Client: A tyrosine on one of the target's loops lies under my antibody's heavy-chain CDR3. What suits the surface around it? The target is a DUF3558 domain-containing protein from Amycolatopsis: MLAPKVSQPLTNTAPYVTDPCSALPISEIEKVGGKVKGTSIAESIVGKSCQWTFDGSTGNVSGGFYAGNKRGLNSLYLENQAGRLSTFQPHAPVEGYPAVVYSAGDEGAGSCALAVGVRDDLTYTVNTQLRTGNPALADPCKMAEQIAAAEITRLKAAS

My starting Fv is: VH: QVQLKESGPGLVQPSQTLSLTCTVSGFYLTFTVINWVRQATGRGLEWMGGVDYFGDSYYNSALKSRLTITRDTSKSQVFLKMHSLQSEDTATYYCARENVRGFIAPEGMDAWGQGTTVTVSS VL: DIQMTQSPASLSASLGETVTIECRASEDVGVSLAWYQQKPGKSPQLLIYNADFLETGVPSRFSGSGSGTQYSLKINSLQSEDVASYFCQHYYGTPLTFGGGTKLELK

Here is the predicted structure of the unmutated complex.
Amino acid sequence: MLAPKVSQPLTNTAPYVTDPCSALPISEIEKVGGKVKGTSIAESIVGKSCQWTFDGSTGNVSGGFYAGNKRGLNSLYLENQAGRLSTFQPHAPVEGYPAVVYSAGDEGAGSCALAVGVRDDLTYTVNTQLRTGNPALADPCKMAEQIAAAEITRLKAAS
Amino acid sequence: QVQLKESGPGLVQPSQTLSLTCTVSGFYLTFTVINWVRQATGRGLEWMGGVDYFGDSYYNSALKSRLTITRDTSKSQVFLKMHSLQSEDTATYYCARENVRGFIAPEGMDAWGQGTTVTVSS
Amino acid sequence: DIQMTQSPASLSASLGETVTIECRASEDVGVSLAWYQQKPGKSPQLLIYNADFLETGVPSRFSGSGSGTQYSLKINSLQSEDVASYFCQHYYGTPLTFGGGTKLELK
């Protein structure tokens, strides 16, 4: 295992794996990205995410638990070792949890993908796609960090 | 530059197996979803299936029994095999990328190949 | 499966006119809807994602609207390069499905 071990695994994630938009109130997203025009749940075989779409066509952000990925953060470390990521940057812990900023390539200036290892076999992953007019455009990874921190803080408080 | 390019035979016989390759550049297939879409002349677009960022494949149920989609991330290639070809399989075949950053959820197909025309003739 | 019904199937309009193309989903797809333009002999190109966000490089005369099950693509001040087929497509789960298309021609 190349990724750091998660010393304090979060265990109360199950409701938000199935209903990711309930993990954070819209007000937490609006604090960092401006007014939210709409939300949707997107679904795939690796998990569900909530997509928050910003008013004024200034972009979107998504957050979700990758329950289908049983390798957690280690999947990113393995792909980096194999030379298959365009960027790979270990990030300072988010609320005490190990994290990585990564990309596969061709992400625009408003893009950031941040994966936070909440268990050895689970990440909370935040992805931004910001455009001109978004207050977070200058530092999309700061937005991703703030959203991940808000989610983890809420889960810690509820445990 | 993001590019996708389909390659394979232009002419095949009925009952044969079609093999197509999608070669990508300007991004890595890691945490990327690639779909195959076909279009018969003067017709609409039909989603055939795709491969997700863990390499798991998913298919249109109408085609699933004769369709296999795989990838090789080290070669930057996605493959389509479809057996038991018939004349109604004559179409232009496209590969298309969803979202570069390996999102769980697609946000439309933001990059398309130029397409390859496959004619199934007797 | 979610069916996408697109209307009209074909449309003729003059330069400078405003045209609207409709797309209806058989189930609620929220904002998970895209519009594509396909010029003759070319591959499709993404115009709009998330129902009303313009893809980078798309002229502002294009706009999208709608949510739930009813969506529209609007082209203001029609230009000659807008002669194309237009397709809606949902991405709320699999299978992904497209509308039947709208062929836009000049009068």
């Amino acid at each position: 295992m190349l990724a750091p071990k998660v010393s304090q695994p979060l265990t109360n994630t199950a409701p938000y794996v199935t209903d990711p938009c309930s993990a954070l109130p819209i007000s937490e997203i609006e604090k960092v990205g401006g007014k939210v025009k709409g939300t949707s749940i997107a679904e795939s075989i690796v998990g569900k995410s909530c997509q928050w779409t910003f008013d004024g066509s200034t972009g979107n952000v998504s957050g979700g638990f990758y329950a289908g990925n049983k390798r957690g953060l280690n999947s990113l470390y393995l792909e980096n070792q194999a030379g298959r990521l365009s960027t790979f940057q270990p990030h300072a812990p988010v609320e005490g949890y190990p994290a990585v900023v990564y990309s596969a390539g061709d992400e625009g200036a408003g893009s950031c993908a941040l994966a936070v290892g909440v268990r050895d076999d689970l990440t909370y992953t935040v992805n931004t796609q910001l455009r001109t007019g978004n207050p977070a455009l200058a530092d999309p990874c700061k937005m991703a960090e703030q959203i991940a921190a808000a989610e983890i803080t809420r889960l810690k408080a509820a445990s | 530059q993001v590019q996708l390019k389909e390659s394979g035979p232009g002419l095949v016989q009925p009952s044969q197996t079609l093999s197509l390759t999608c070669t990508v550049s300007g991004f890595y297939l890691t945490f990327t979803v690639i779909n195959w879409v076909r279009q018969a002349t003067g017709r609409g677009l039909e989603w055939m299936g795709g491969v997700d960022y863990f390499g798991d494949s998913y298919y249109n149920s109408a085609l699933k029994s004769r369709l296999t989609i795989t990838r090789d991330t080290s070669k930057s290639q996605v493959f389509l095999k479809m057996h038991s070809l018939q004349s109604e399989d004559t179409a232009t075949y496209y590969c298309a990328r969803e979202n570069v950053r390996g999102f769980i959820a697609p946000e439309g197909m933001d990059a398309w190949g130029q397409g390859t025309t496959v004619t199934v003739s007797s | 499966d979610i069916q996408m019904t697109q209307s009209p199937a074909s449309l003729s309009a003059s330069l400078g006119e405003t045209v609207t193309i409709e797309c209806r989903a058989s189930e609620d797809v929220g904002v998970s809807l895209a519009w594509y333009q396909q010029k003759p002999g070319k591959s499709p190109q993404l115009l709009i994602y998330n129902a009303d966000f313009l893809e980078t490089g798309v002229p502002s005369r294009f706009s999208g609207s709608g949510s739930g099950t009813q969506y529209s693509l609007k082209i203001n001040s029609l230009q000659s390069e807008d002669v194309a087929s237009y397709f809606c497509q949902h991405y709320y789960g699999t299978p992904l499905t497209f509308g039947g298309g709208t062929k836009l021609e000049l009068k």

Consultant: These structures and binding effects are model predictions, so experiments might show otherwise. That tyrosine is Y66. Target residues go unprefixed, while H: and L: mark the antibody's heavy and light chains, each numbered sequentially.

Client: What does H:Y58H/H:F103G do?

Consultant: It is predicted to improve binding greatly and becomes the incumbent, the design to beat. In CDR-H2, histidine packs on I45, where tyrosine had no steady contact. In CDR-H3, phenylalanine only grazed Y66, whereas glycine hydrogen-bonds to it through the backbone, and H:G102 gains a backbone bond to Y102. Shedding the ring may let the loop settle closer, though either mutation could drive the gain.

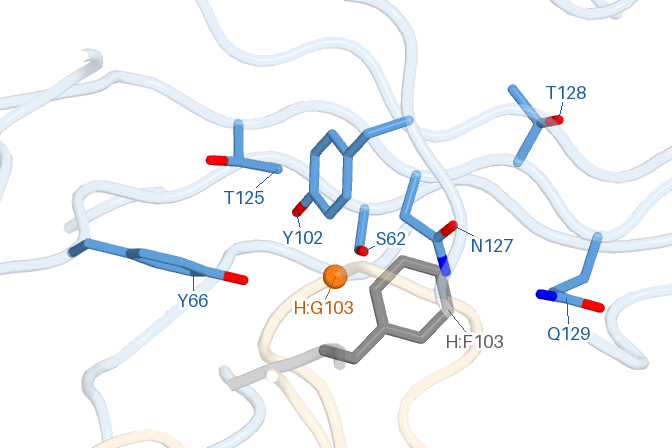
H:F103G, with the old side chain gray, the new one orange and target residues, including Y66, Y102 and N127, blue. These views use one predicted model apiece and draw its polar contacts as dashes; the description keeps to bonds found in a majority of the models.

Client: And adding H:N99R/L:L96W?

Consultant: That is predicted to impair binding. Arginine, like asparagine, finds no steady partner, and tryptophan merely brushes E43 and I45. The pose shifts, taking H:V2 off D106 and H:Y28 off L85 and A104, perhaps to accommodate the added bulk.

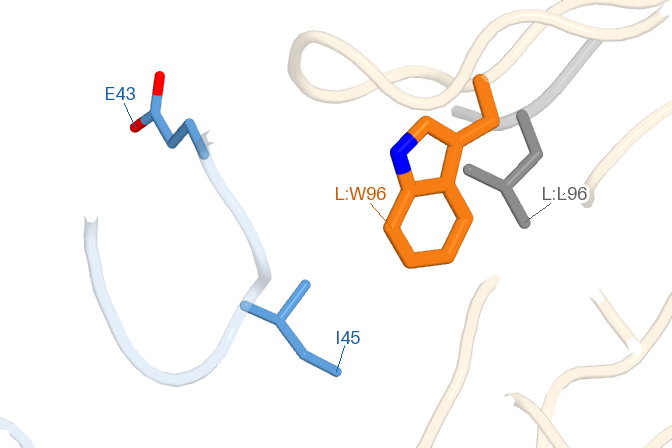
L:L96W beside E43 and I45.

Client: What about H:F54L/L:T94K?

Consultant: The prediction is severely impaired binding. H:F54 rested on V46 and N69, and L:T94 skimmed I45. The mutant has no reliable docked arrangement, so its contacts cannot tell us why.

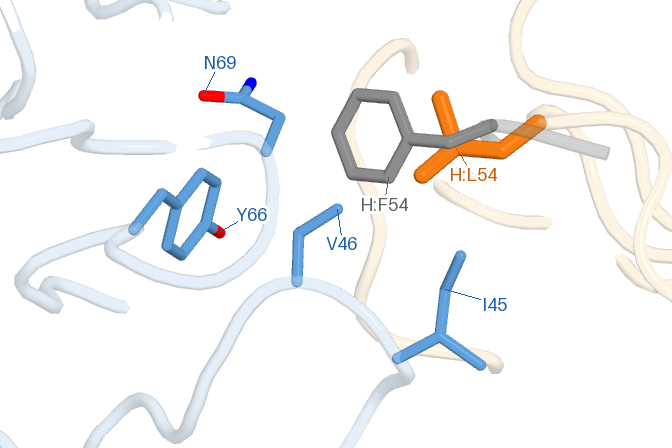
H:F54L with V46, Y66 and N69.

Client: How does H:F31L/H:F54Y fare?

Consultant: Binding is predicted to be much impaired. Leucine keeps E79 and L85 and adds A104, but loses the ring's contacts with L76 and Y102. Tyrosine hydrogen-bonds to N69 and the K70 backbone but leaves V46, as does H:I104. The new polar bonds may not repay the lost nonpolar packing.

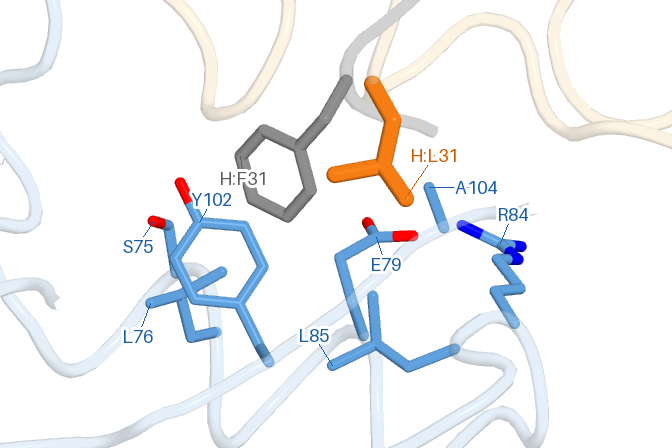
H:F31L among L76, E79, L85 and Y102.

Client: Suppose we make H:R101N/L:F53H.

Consultant: Predicted binding is badly impaired, and no trustworthy pose emerges. H:R101 packed on Q129 and made a backbone bond to N127, while L:F53 covered T53, S57 and G59. Smaller replacements might cover these strands poorly, but that is conjecture.

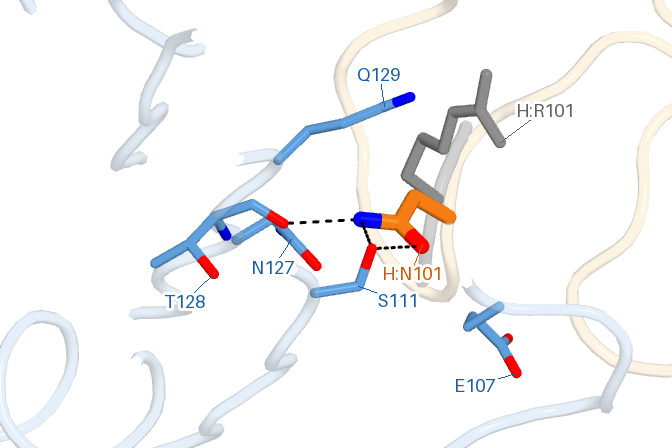
H:R101N near N127, T128 and Q129.

Client: What of H:Y53P/H:N99R/L:P95V?

Consultant: Together they are predicted to impair binding. Proline retains V46 but drops tyrosine's contact with Y66, and neither other position engages the target steadily, before or after. H:V2 and H:Y28 lose the same contacts as in the earlier H:N99R mutant, casting suspicion on the arginine.

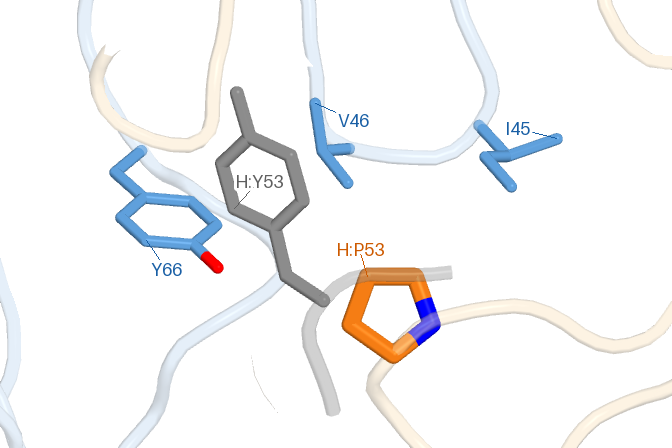
H:Y53P beside V46 and Y66.

Client: And H:R97G/H:I104Y/L:D52S?

Consultant: Expect a steep impairment in modelled binding. The mutations remove two salt bridges, H:R97 to D106 and L:D52 to K37, and enlarge an isoleucine nestled against V46, S49, G64 and Y66. Any of these could hurt, and the mutant's placement is too uncertain to say which.

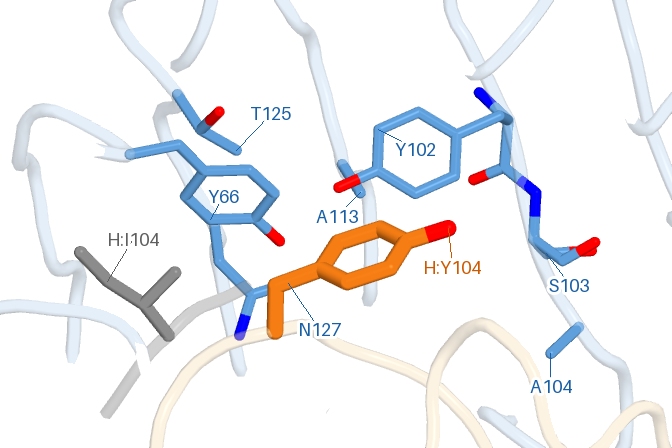
H:I104Y laid onto the incumbent's pose, near Y66, Y102 and T125.

Client: How about H:T30H/H:H58I/H:E107Q?

Consultant: This mutant is predicted to impair binding heavily. Histidine gives up threonine's hydrogen bond to E79 for contacts with R84. Isoleucine still packs on I45, and glutamine keeps the Q51 bond while adding N60 and Q129. H:Y28 loses its backbone bond to A104, but the contacts hardly explain so large a drop.

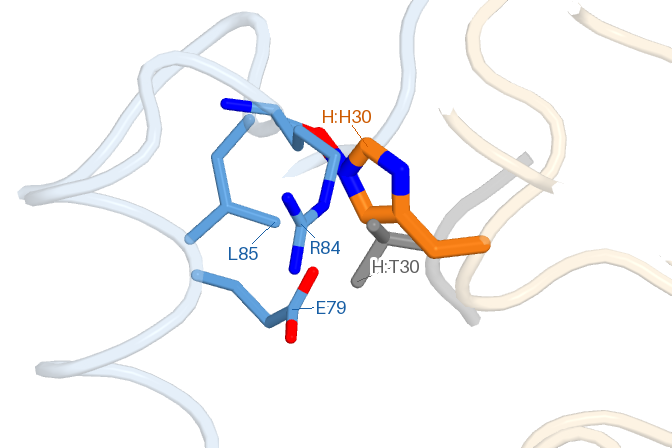
H:T30H with E79, R84 and L85.

Client: What happens with H:V100K/L:Y49N/L:E55D?

Consultant: Binding is predicted to improve, making this the incumbent. Lysine only grazes S44, and valine's backbone bond to N127 is gone. Both light-chain residues shrink and give up glancing contact with R131. The gains lie elsewhere: H:P106 packs on A42, L:V31 packs on Q51, and L:N50 bonds to Q129. Trimming framework residue L:Y49 may make room near Q129.

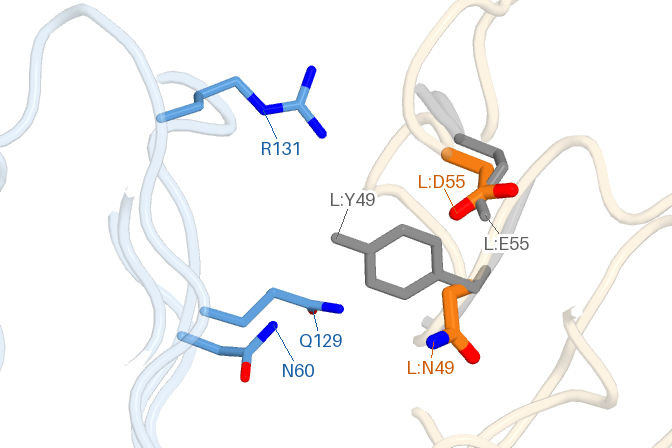
L:Y49N/L:E55D facing N60, Q129 and R131.

Client: From there, H:F54L/L:L96W?

Consultant: The pair is predicted to impair binding. Phenylalanine spanned V46, G68 and N69, but leucine reaches only N69. Tryptophan again brushes E43 and I45, while L:Y92 and L:G93 lose their hold on E43, suggesting that it disturbs CDR-L3.

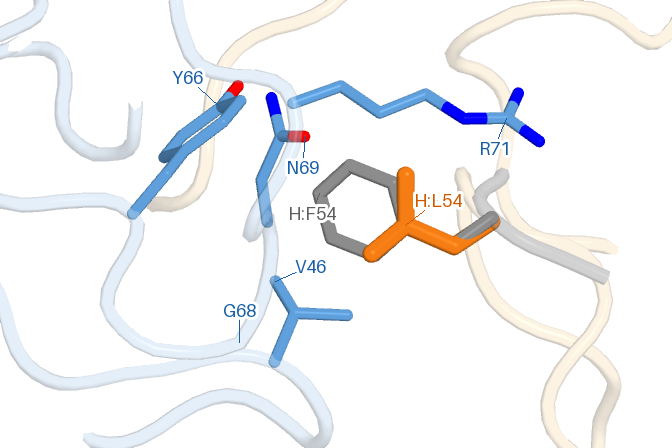
H:F54L near V46, G68 and N69.

Client: And H:F54L/L:N49Y?

Consultant: Here predicted binding is sharply impaired. Leucine again keeps only N69. The restored tyrosine makes just marginal contacts, and L:N50 and L:F53 both lose Q129. That fits the idea of crowding, although neither mutation is tested alone.

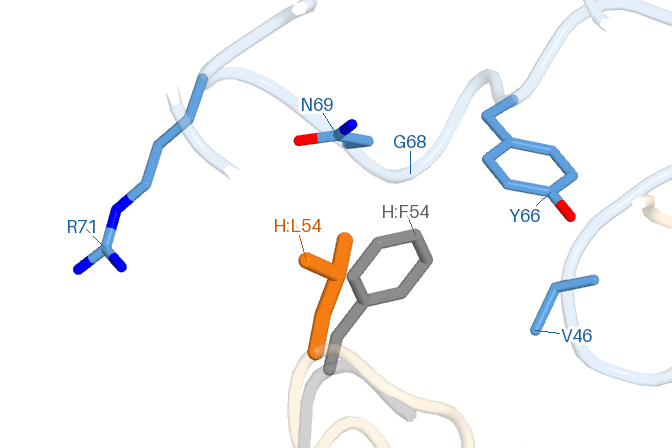
H:F54L with V46, Y66 and N69.

Client: What does H:Y53P/L:V31N give?

Consultant: A predicted improvement in binding, so it takes over as incumbent. Proline again keeps V46 and gives up Y66, so its earlier setback may reflect its companions. Asparagine trades valine's packing on Q51 for light contact with S40, Q51 and T53. Neighbouring gains may matter more: H:V33 packs on I45, and the L:G30 backbone bonds to S40.

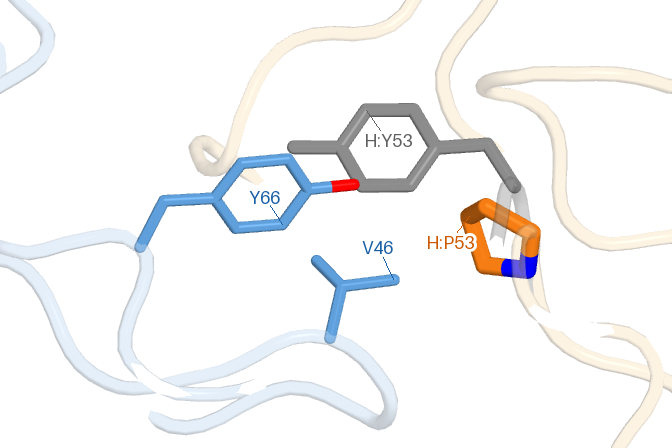
H:Y53P against V46 and Y66.

Client: Then L:N31T/L:D55E?

Consultant: It is predicted to improve binding and is carried forward. Threonine hydrogen-bonds to S40 through both side chain and backbone, replacing the bond from L:G30. Its short hydroxyl-bearing side chain seems well matched to this strand serine. The restored glutamate merely skims Q129, where aspartate skimmed R131. Elsewhere, H:N99 gains a bond to D106.

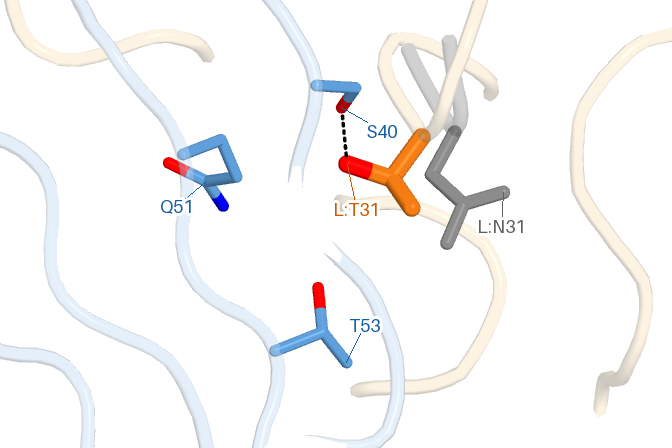
L:N31T beside S40, Q51 and T53.

Client: And H:P53V/H:G102S/L:F53W?

Consultant: Modelled binding is greatly impaired. Valine loses proline's contact with V46, and serine loses glycine's backbone bond to Y102, perhaps because the loop has little room for a side chain there. Tryptophan moves toward S57 and T58, abandoning Q129 and L130.

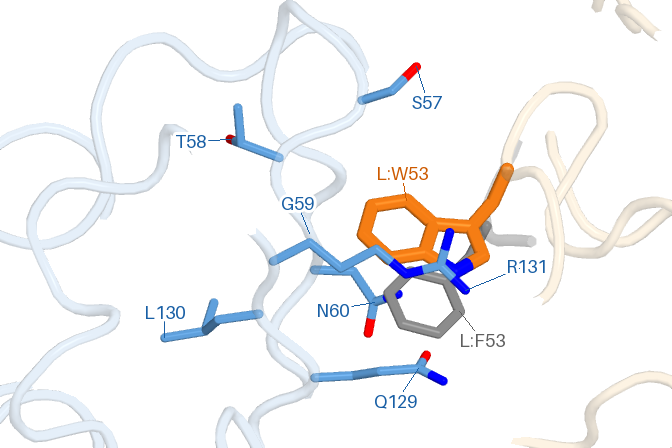
L:F53W amid S57, G59, Q129 and R131.

Client: Which design comes out best overall?

Consultant: The one carrying H:Y53P/H:Y58H/H:V100K/H:F103G/L:V31T/L:Y49N, with L:E55 back as it began. Its interface is confidently modelled, and it is predicted to bind far better than the start: VH: QVQLKESGPGLVQPSQTLSLTCTVSGFYLTFTVINWVRQATGRGLEWMGGVDPFGDSHYNSALKSRLTITRDTSKSQVFLKMHSLQSEDTATYYCARENKRGGIAPEGMDAWGQGTTVTVSS VL: DIQMTQSPASLSASLGETVTIECRASEDVGTSLAWYQQKPGKSPQLLINNADFLETGVPSRFSGSGSGTQYSLKINSLQSEDVASYFCQHYYGTPLTFGGGTKLELK

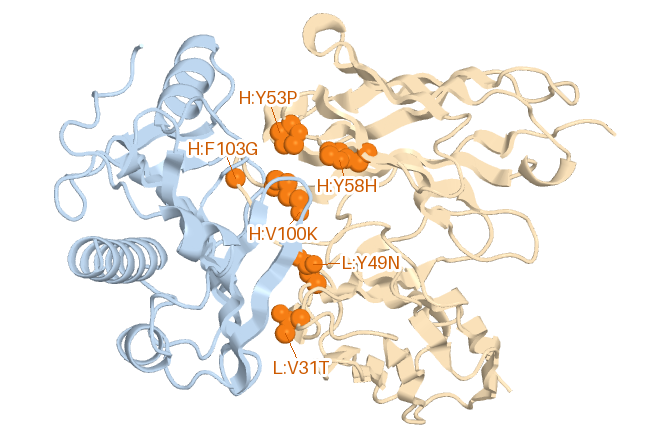
The whole final complex, with the target pale blue, the binder pale orange and side chains that differ from the start as orange spheres.

Client: So what does this target want?

Consultant: The predictions favor nonpolar cover for I45, V46 and Y66, from H:V33, H:P53, H:F54 and H:I104, with H:H58 alongside. They favor glycines at H:102 and H:103, letting the loop backbone approach Y102, and phenylalanines at H:31 and L:53, against L85 and the Q129 to R131 stretch.

Around that core, they favor complementary charges, H:R97 for D106 and L:D52 for K37, and the long side chain of H:R101. Short polar groups suit the remaining partners: H:T30 for E79, L:T31 for S40, and L:N50 for Q51 and Q129, with a small residue at L:49.

They disfavor replacing H:F54 with leucine or tyrosine, and adding bulk at H:99 or L:96. Since every mutant combines mutations, each single-position preference remains an inference.